Interface variants of a minibinder against an Actinopolyspora peptidase M24 domain-containing protein

The binder covers a surface of loops and strands on a peptidase M24 domain-containing protein from Actinopolyspora. This surface combines a loop bearing phenylalanine and proline with a spread of charged and polar side chains. The target sequence may represent one domain of the protein, and the binder is a helical miniprotein of 68 residues.

Target sequence: MVRNSVELRSAAEIGCMRLAGRAVAEALRHTTEHLVAGTTGVELESLARTVLRDHEAVPALDHQDTGENTALALAPNEVVRGRVPDTGRVNRNDLVTVECAGRVHGWCAWAAVTVSVGPETEAVLRARDTAQEALRSAVAVSTVGNRLGDVSWALGLAARGAGYGIPVSCGHGIGRFVREPPTIPRTGERGTGLSLRPGTVLTLVSALAQGGADGCRHGSGNAVETVDGSPCFLLGHTVAVDEHGPRVLTAL

Starting design: MSELEKEFVLRMGLYVQMFNESKDKDEKRATSLNMKAALESFNKKHHGEPADEVKAIIAEAKELMAQV

The predicted pose of the binder on its target:
């Protein structure tokens, strides 16, 4: 009874995902503007839920250890996959990845950004520039006629060319749930994997382990961390493959 | 099936597919944790005897989780 898995979304379904994507983008903008030393995940979650509600969206981010949906997950420093927002306070100079997911009419969007709590160092600026370039390159190849291996290749070329490791998969399908087939592998060969067709919708993730090591380890509470404890810089978007090129559904 | 059961079967079926298509042990482990979370959430919300289709997907998911 396993459902067949890489469904092509209709224009109407992508329309709902775009509405969710705008809600997610606004929630990330508002919450990151309020992310300062001493802020708690619970405070940011409350703000994000208000923004999502104002866009007629509901929280859609699943957590590995609870299954309860939130709007946000926060991942400080070496943490790659965010956790349930809690009462812990962010510290000055933390590097925090904020993930957000929302659902409109049953259709999801997801995005993530990394924010420095304090002035950005040169290392952080370089990581940000690299992650932006990697993600831009991945979006550019998310076209009809290409395959998932081309996406993995583009992300890997940019990240590893700049000396970064890739700690987690480069994204996955999205639709009714934030995480659906297919998985975009950390490494890929050009011209391999699932063919990208109109109506394919993916999360695309540029996750950079600043110490250069690939892979991840599992910390306390099922946290996913860089293997060497180095900071992670992560950017992600929801992207639809369209006949006329990729559409970033989580752009403002 | 109830709406809760229908949603669970759909979600778990997608996780099963993600598990089986992955060649990466870190990704299999991540998917296994998603399966566990979905099952725990279902068990908290659902009361009574689950439908046969729900039982079948739970058994399949548990077999995969045991590999990790």
């Amino acid at each position: 009874m396993v459902r067949n898995s890489v469904e092509l979304r209709s224009a109407a379904e992508i329309g709902c995902m775009r509405l969710a994507g705008r809600a997610v983008a606004e929630a990330l903008r508002h919450t990151t503007e309020h992310l300062v030393a001493g802020t708690t995940g619970v405070e940011l979650e409350s703000l994000a839920r208000t923004v999502l509600r104002d866009h007629e969206a509901v929280p859609a981010l699943d957590h590995q250890d609870t299954g309860e949906n939130t709007a946000l997950a926060l991942a400080p420093n070496e943490v790659v996959r965010g956790r349930v927002p809690d009462t812990g306070r962010v510290n000055r100079n933390d590097l925090v990845t904020v993930e957000c997911a929302g659902r409109v009419h049953g259709w999801c969007a997801w995005a993530a950004v990394t924010v420095s709590v304090g002035p950005e160092t040169e290392a952080v600026l370089r990581a940000r520039d690299t992650a932006q370039e990697a993600l831009r390159s991945a979006v550019a190849v998310s076209t009809v006629g290409n395959r998932l291996g081309d996406v993995s290749w583009a992300l890997g070329l940019a990240a590893r060319g700049a000396g970064y490791g890739i700690p987690v998969s480069c994204g996955h399908g999205i639709g009714r749930f934030v995480r659906e087939p297919p998985t975009i592998p950390r490494t890929g060969e050009r011209g391999t994997g699932l063919s990208l067709r109109p109506g394919t919708v993916l999360t695309l993730v540029s996750a950079l382990a600043q110490g250069g090591a690939d892979g991840c380890r599992h910390g306390s509470g099922n946290a996913v961390e860089t293997v060497d404890g180095s900071p992670c810089f992560l950017l992600g978007h929801t992207v639809a493959v369209d006949e006329h090129g990729p559409r970033v559904l989580t752009a403002l | 099936m109830s709406e809760l059961e229908k949603e669970f079967v759909l979600r778990m079926g997608l996780y099963v597919q993600m598990f089986n298509e992955s060649k990466d042990k870190d990704e299999k482990r991540a998917t296994s944790l998603n399966m566990k979370a979905a099952l725990e959430s279902f068990n908290k919300k659902h009361h009574g005897e689950p439908a046969d289709e729900v039982k079948a997907i739970i058994a399949e998911a548990k077999e995969l989780m045991a590999q990790v």

Helix 1 of the binder lies along the target loop from F177 to P181, while helix 2 reaches target Q64, T183, R186, H218 and N222. All structures and outcomes described here are computed by structure prediction, and none is measured in a laboratory. Each variant is made from and compared with the reference, meaning the best design so far, which is initially the starting design. Edits always refer to the binder, and target residues are labelled as such.

Variant 1. E7F/R29T/L33Y replaces E7, which rests on target F177, R29, which lies against target H218, and L33, which contacts target Q64 and N222. The variant scores below the reference. F7 and T29 keep the partners of the old residues, while Y33 holds target Q64 but exchanges N222 for H218. These modest differences do not reveal which edit is responsible.

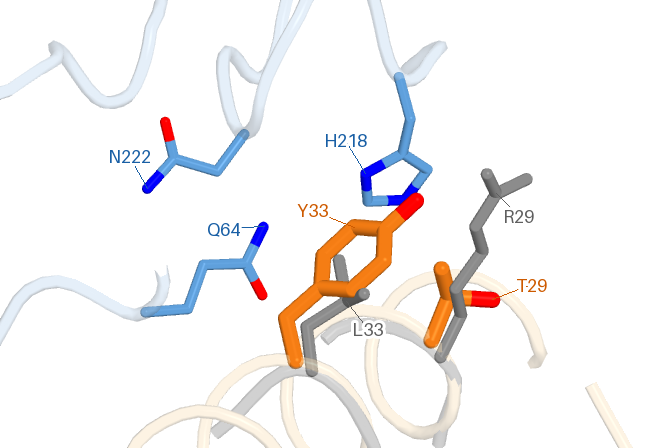
L33Y and R29T near target Q64, H218 and N222, with old side chains in gray, new ones in orange and target residues in blue. Throughout, dashed lines are the polar contacts of just the one model drawn; a bond that most other predictions lack is treated as absent in the text.

Variant 2. R29Y puts an aromatic ring in place of the helix 2 arginine that lies against target H218. Computed binding goes up sharply, and this variant becomes the reference. Y29 keeps target H218 and also reaches target V224, both on strands. Elsewhere, Y15 gains contact with target R179, L33 meets target R81, and Q17 hydrogen bonds to the backbone of target R3. A flat, fairly rigid ring probably covers the histidine and valine patch better than a flexible, charged chain.

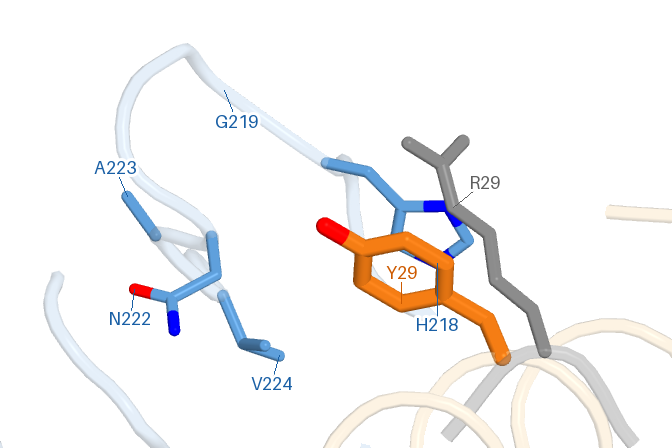
R29Y beside target H218, N222 and V224.

Variant 3. L10H/D26V/K36Q alters L10, which contacts target F177, and K36, which only grazes target Q64. It also removes D26, which forms a salt bridge with target R186 and a hydrogen bond to the backbone of target C216. Predicted binding is greatly reduced. H10 stays on target F177 and adds a hydrogen bond to target E7, and Q36 remains peripheral. V26 touches the same partners as the aspartate but makes neither polar bond, a plausible cause that the combined edits leave unproven.

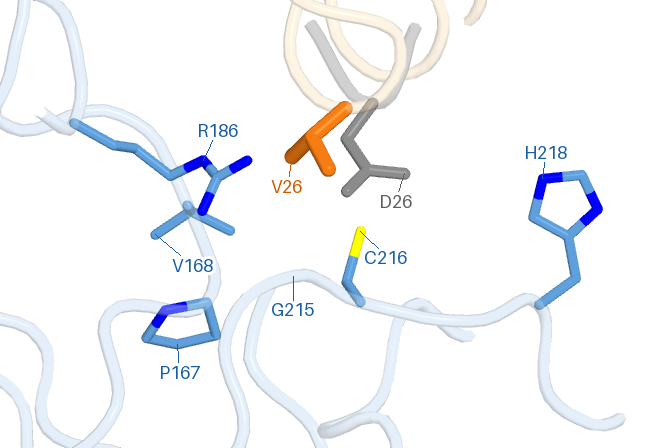
D26V with target R186, C216 and H218.

Variant 4. In E21L/N34V/A37E, the original E21 sits at the edge of the interface, N34 hydrogen bonds to target R81, and A37 fits against target H63 and Q64. This combination scores far below the reference. The binder shifts, leaving V34 against target R179 and E37 against target Q64, and the hydrogen bond from S41 to the backbone of target G67 is lost. Removing the amide at 34, or placing a larger, charged group at 37, may disturb the seating of helix 2.

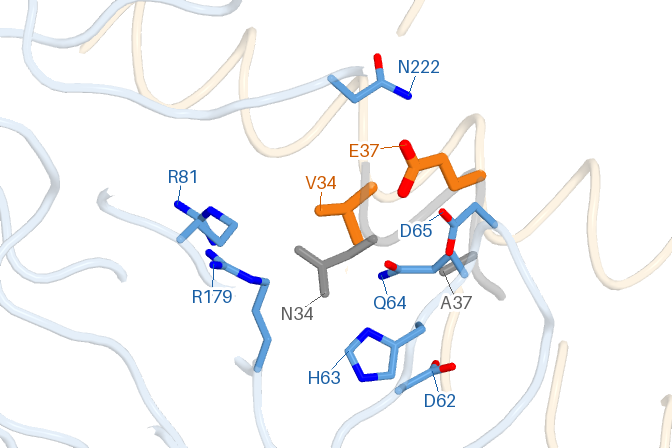
A37E and N34V among target H63, Q64, R81 and R179.

Variant 5. M18N/D24Q/E40Y changes M18, which nestles among target H172, R179, E180 and P181, the loop residue D24, which pairs with target R186, and E40, which touches target Q64. The edits are predicted to be severely damaging. The binder can no longer be placed reliably, so no new contacts can be assigned. Loss of the methionine's nonpolar surface and loss of the salt bridge are both reasonable explanations.

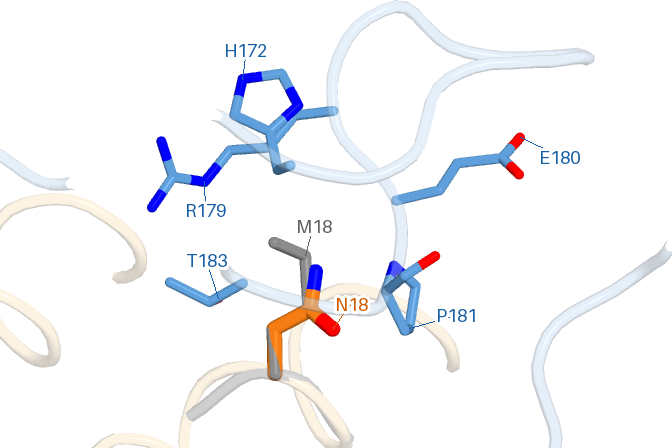
M18N, with the variant laid onto the reference pose, near target H172, R179, E180 and P181.

Variant 6. E7R/Q17F/Y29F edits E7 on target F177, Y29 on target H218 and V224, and Q17, which hydrogen bonds to the backbone of target R3 and S5. Computed binding goes down steeply. R7 brings a positive charge close to target R103, F17 lies on target S5 and P181 without the hydrogen bonds, and F29 retains target H218 but loses V224. Each change could contribute, so the value of the Y29 hydroxyl remains unresolved.

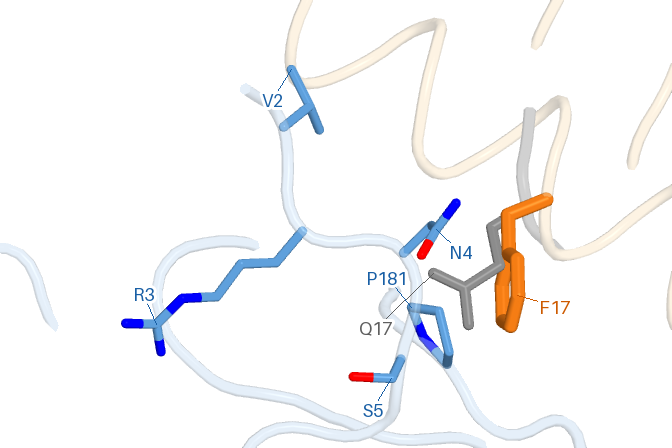
Q17F next to target R3, S5 and P181.

Variant 7. R11P replaces a helix 1 arginine that forms a salt bridge with target D62 and leans on target F177, although it also lies near the like charge of target R103. The variant scores far below the reference and has no dependable binding pose. Proline removes the charge and tends to break helices, and either effect could account for the result.

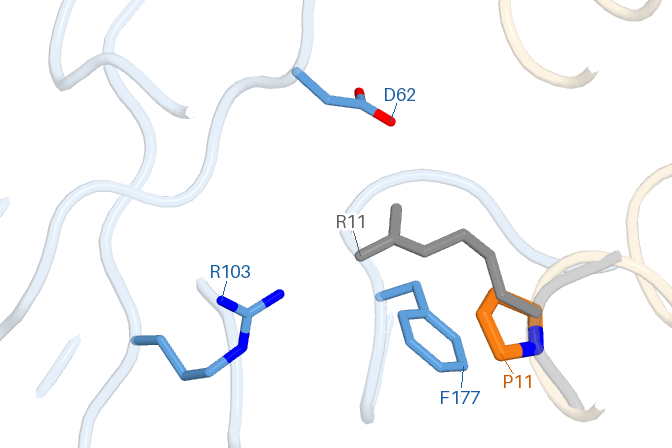
R11P, with the variant superimposed on the reference pose, beside target D62, R103 and F177.

Variant 8. Q17Y/E27T/Y29L replaces Q17, bonded to the target's N-terminal backbone, and Y29, on target H218 and V224. It also changes E27, which hydrogen bonds to target S169 and forms a salt bridge with target R179. Predicted binding is much reduced, and the binder's position becomes uncertain. Giving up several polar bonds along with the ring at 29 may be the cause, but their shares cannot be separated.

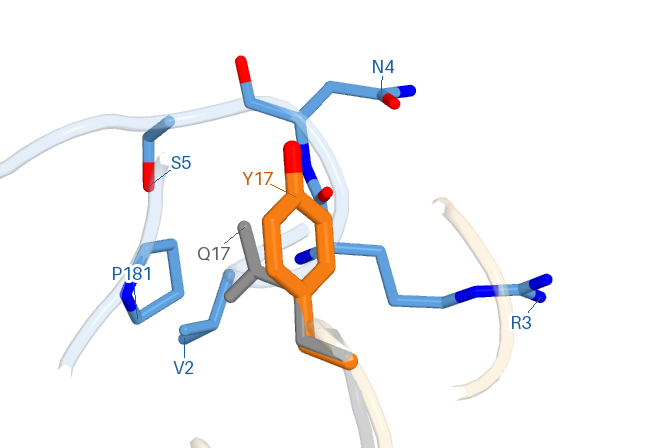
Q17Y, with the variant laid onto the reference pose, near target R3, S5 and P181.

Variant 9. E21L alone changes the helix 1 glutamate that brushes target R3, N4 and P181. The edit is predicted to be tolerated, with essentially no change, and is not carried forward. L21 is just as peripheral, and M18 loses contact with target H172 at no apparent cost. This suggests that the drop in variant 4 owes more to N34V, A37E or the combination than to E21L itself.

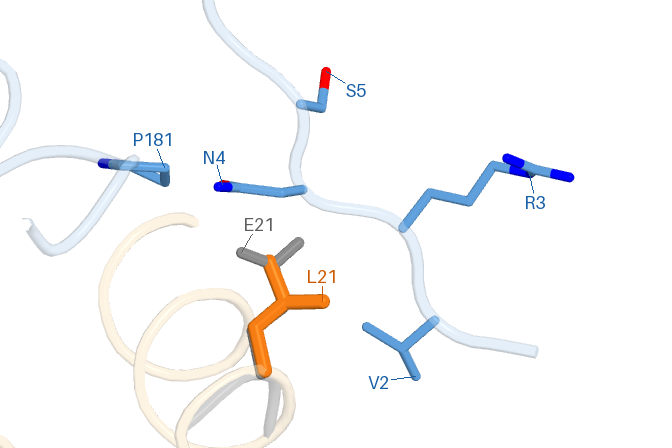
E21L with target V2, R3, N4 and P181.

Variant 10. L10V shortens a leucine that rests on target F177. Predicted binding is about unchanged, and the reference keeps L10. V10 still reaches target F177, although Q17 loses its hydrogen bond to the backbone of target R3. A smaller aliphatic side chain appears sufficient for this contact.

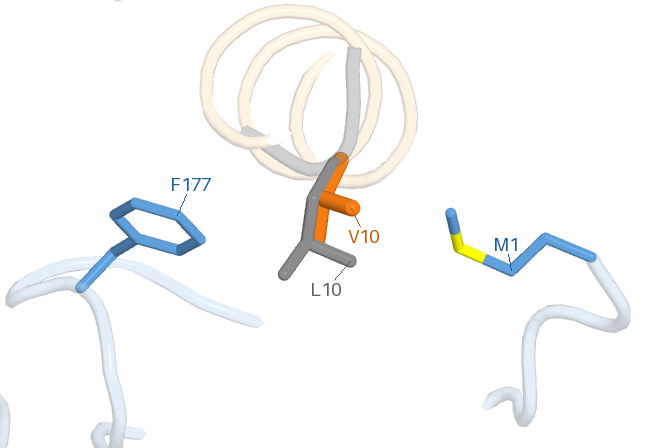
L10V beside target M1 and F177.

Variant 11. L14H introduces a polar ring where leucine contacts target F177, E180 and P181. The variant scores about level with the reference and is not retained. H14 keeps all these partners, while Y15 and M18 lose contact with target R179 and Q17 loses its bond to the backbone of target S5. The site seems able to accept a ring that covers the same stretch of loop.

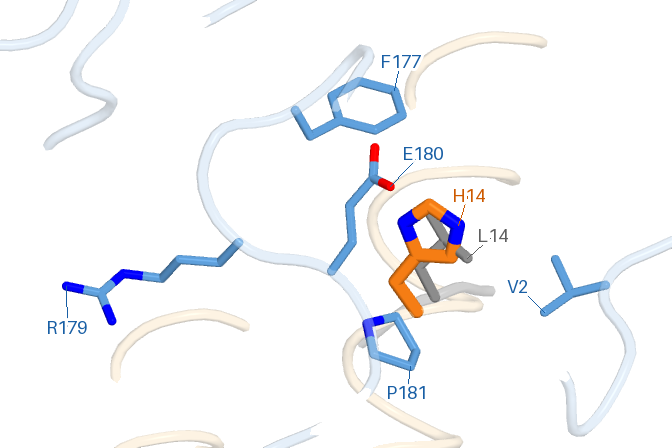
L14H among target F177, E180 and P181.

Variant 12. L14I/Y15F/A66K changes L14 on that same target loop, Y15 against target R179, and A66 in helix 3, which has no steady contact with the target. Computed binding goes down substantially. I14 keeps target F177 and E180 but loses P181, F15 still meets target R179, and K66 makes no lasting contact. Isoleucine's branching near the backbone or the missing hydroxyl at 15 may matter, though the contacts explain so large a drop only poorly.

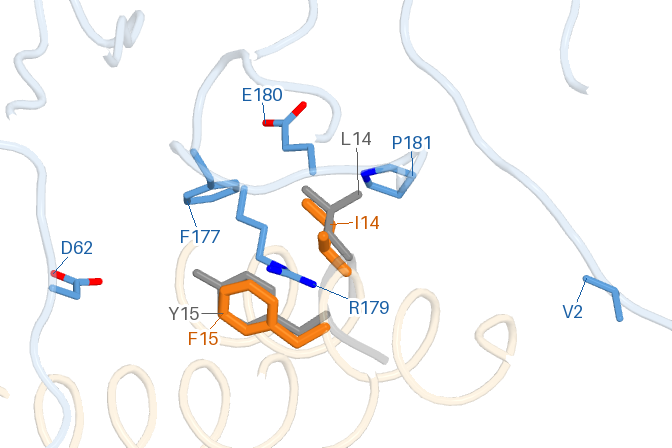
L14I and Y15F with target F177, R179, E180 and P181.

Variant 13. L10F places an aromatic ring where leucine meets target F177. The edit is predicted to be highly damaging. The binder adopts a different pose, with F10 against target G15 and L19. Since leucine and valine perform alike here, the likely reason is that phenylalanine is too bulky for the original arrangement.

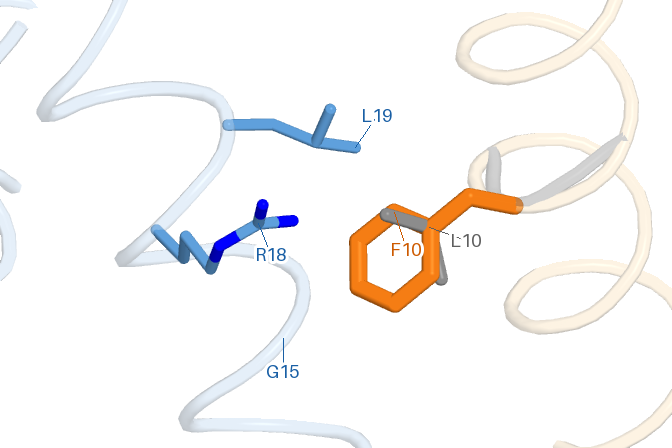
L10F, with the reference binder laid onto the variant's pose, near target G15, R18 and L19.

Variant 14. E7L/D24P/A30G replaces E7 on target F177, D24 in its salt bridge with target R186, and A30, which lightly touches target R81 and R179. The result scores far below the reference, with no well-defined placement on the target. Proline removes the salt bridge and constrains the binder's loop, and glycine may loosen helix 2. D24 is also lost in variant 5, but neither case isolates it.

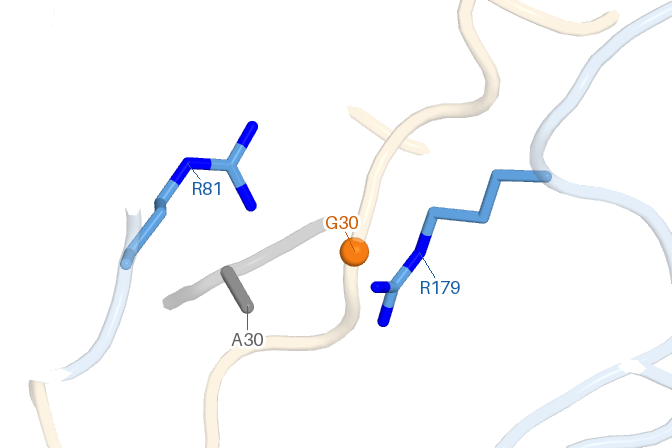
A30G, with the variant superimposed on the reference pose, beside target R81 and R179.

Variant 15. R11A trims away the side chain that pairs with target D62 and contacts target F177. Predicted binding is strongly reduced, and no reliable complex emerges. Alanine suits a helix well, so helix breaking is not needed to explain variant 7. Together, the two variants point to the arginine side chain itself, probably through its salt bridge and its packing.

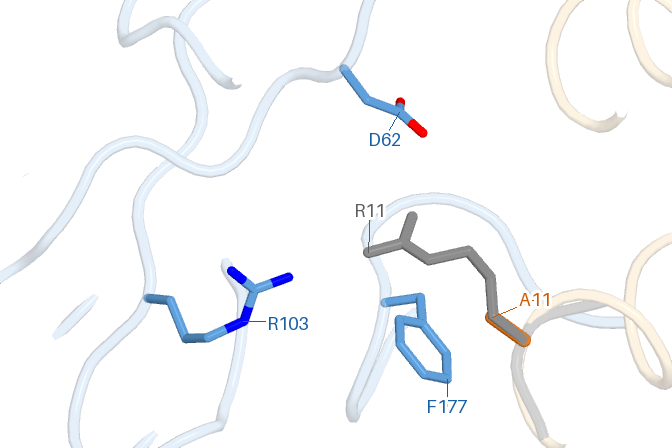
R11A, with the variant laid onto the reference pose, near target D62, R103 and F177.

Variant 16. L14Y/E21D/T31I edits L14 on target F177, E180 and P181, the peripheral E21, and T31, which hydrogen bonds to target R179. The variant scores above the reference and replaces it, carrying all three edits forward. Y14 keeps the loop contacts and extends to target E7, to which it hydrogen bonds. D21 has no steady contact, and I31 lies against target R179. N34 now hydrogen bonds to target R179, and E27 to target T183. The tyrosine's added reach is an attractive explanation, although the other edits may share the credit.

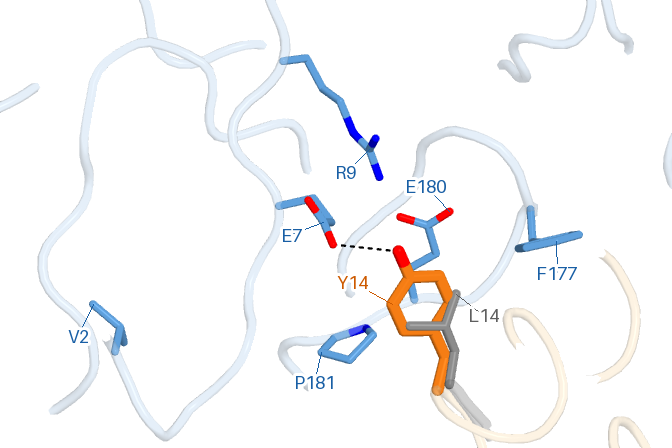
L14Y with target E7, F177, E180 and P181.

Variant 17. Y15K substitutes lysine for the helix 1 tyrosine that lies against target R179. Computed binding goes down sharply, and the model cannot settle on a pose. An aromatic ring can pack favorably against arginine, whereas lysine probably gives up that surface and introduces charge repulsion.

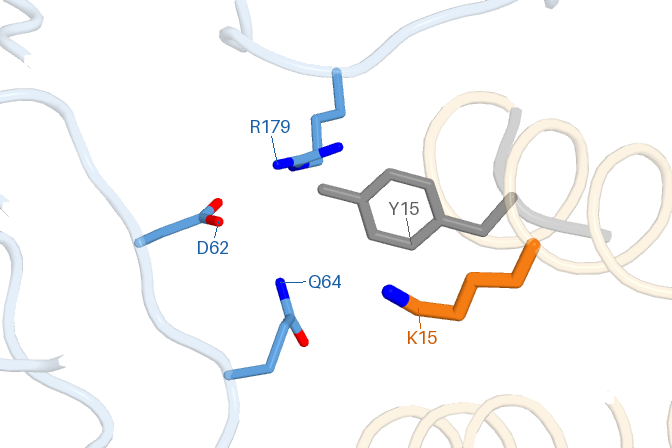
Y15K near target D62, Q64 and R179.

Variant 18. Y14K/D26Y/E27Q changes Y14, which spans target E7 and the F177 loop, D26, which bonds to target R186, C216 and H218, and E27, which hydrogen bonds to target T183. The set is predicted to be very damaging. The pose is too uncertain to assign contacts. Losing the ring at 14 together with two acidic groups near target arginines probably weakens the hold of both helices, but no single edit can be blamed.

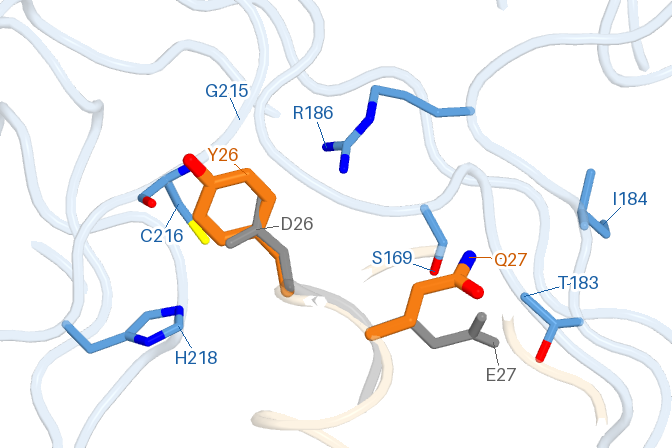
D26Y and E27Q, with the variant laid onto the reference pose, near target T183, R186, C216 and H218.

The best design overall is variant 16, which differs from the start by L14Y/E21D/R29Y/T31I. It scores far above the starting design, and its interface is predicted with confidence.

Final design: MSELEKEFVLRMGYYVQMFNDSKDKDEKYAISLNMKAALESFNKKHHGEPADEVKAIIAEAKELMAQV

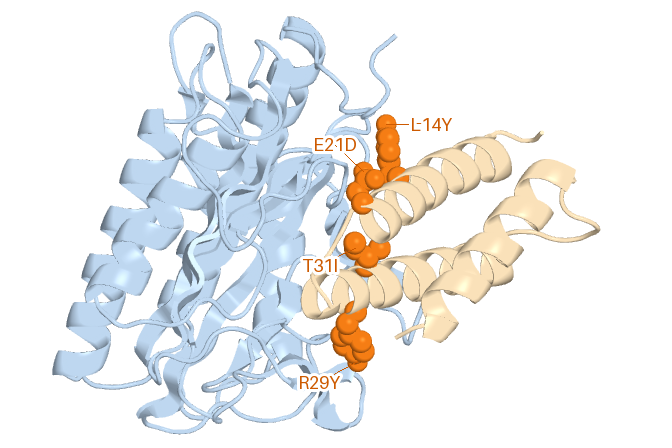
The whole final complex, with the target in pale blue, the binder in pale orange and side chains that differ from the start as orange spheres.

The predictions favor a binder that covers the target's F177 to P181 loop with helix 1 and its H218 and V224 patch with helix 2. Single edits give the clearest support to tyrosine at 29 on that patch, arginine at 11 opposite target D62, and tyrosine rather than lysine at 15 against target R179. Position 10 suits a moderate aliphatic side chain, either leucine or valine. Position 14 accepts leucine or histidine, and the best design has tyrosine there, reaching target E7, together with isoleucine at 31. Position 21 appears permissive.

Evidence from combined edits is less direct, but it favors keeping methionine at 18, acidic residues at 24 and 26 facing target R186, hydrogen-bonding side chains at 17, 27 and 34, and a small residue at 37. The predictions most clearly disfavor alanine or proline at 11, phenylalanine at 10 and lysine at 15, and they also weigh against combinations that strip the polar bonds from the binder's loop and helix 2.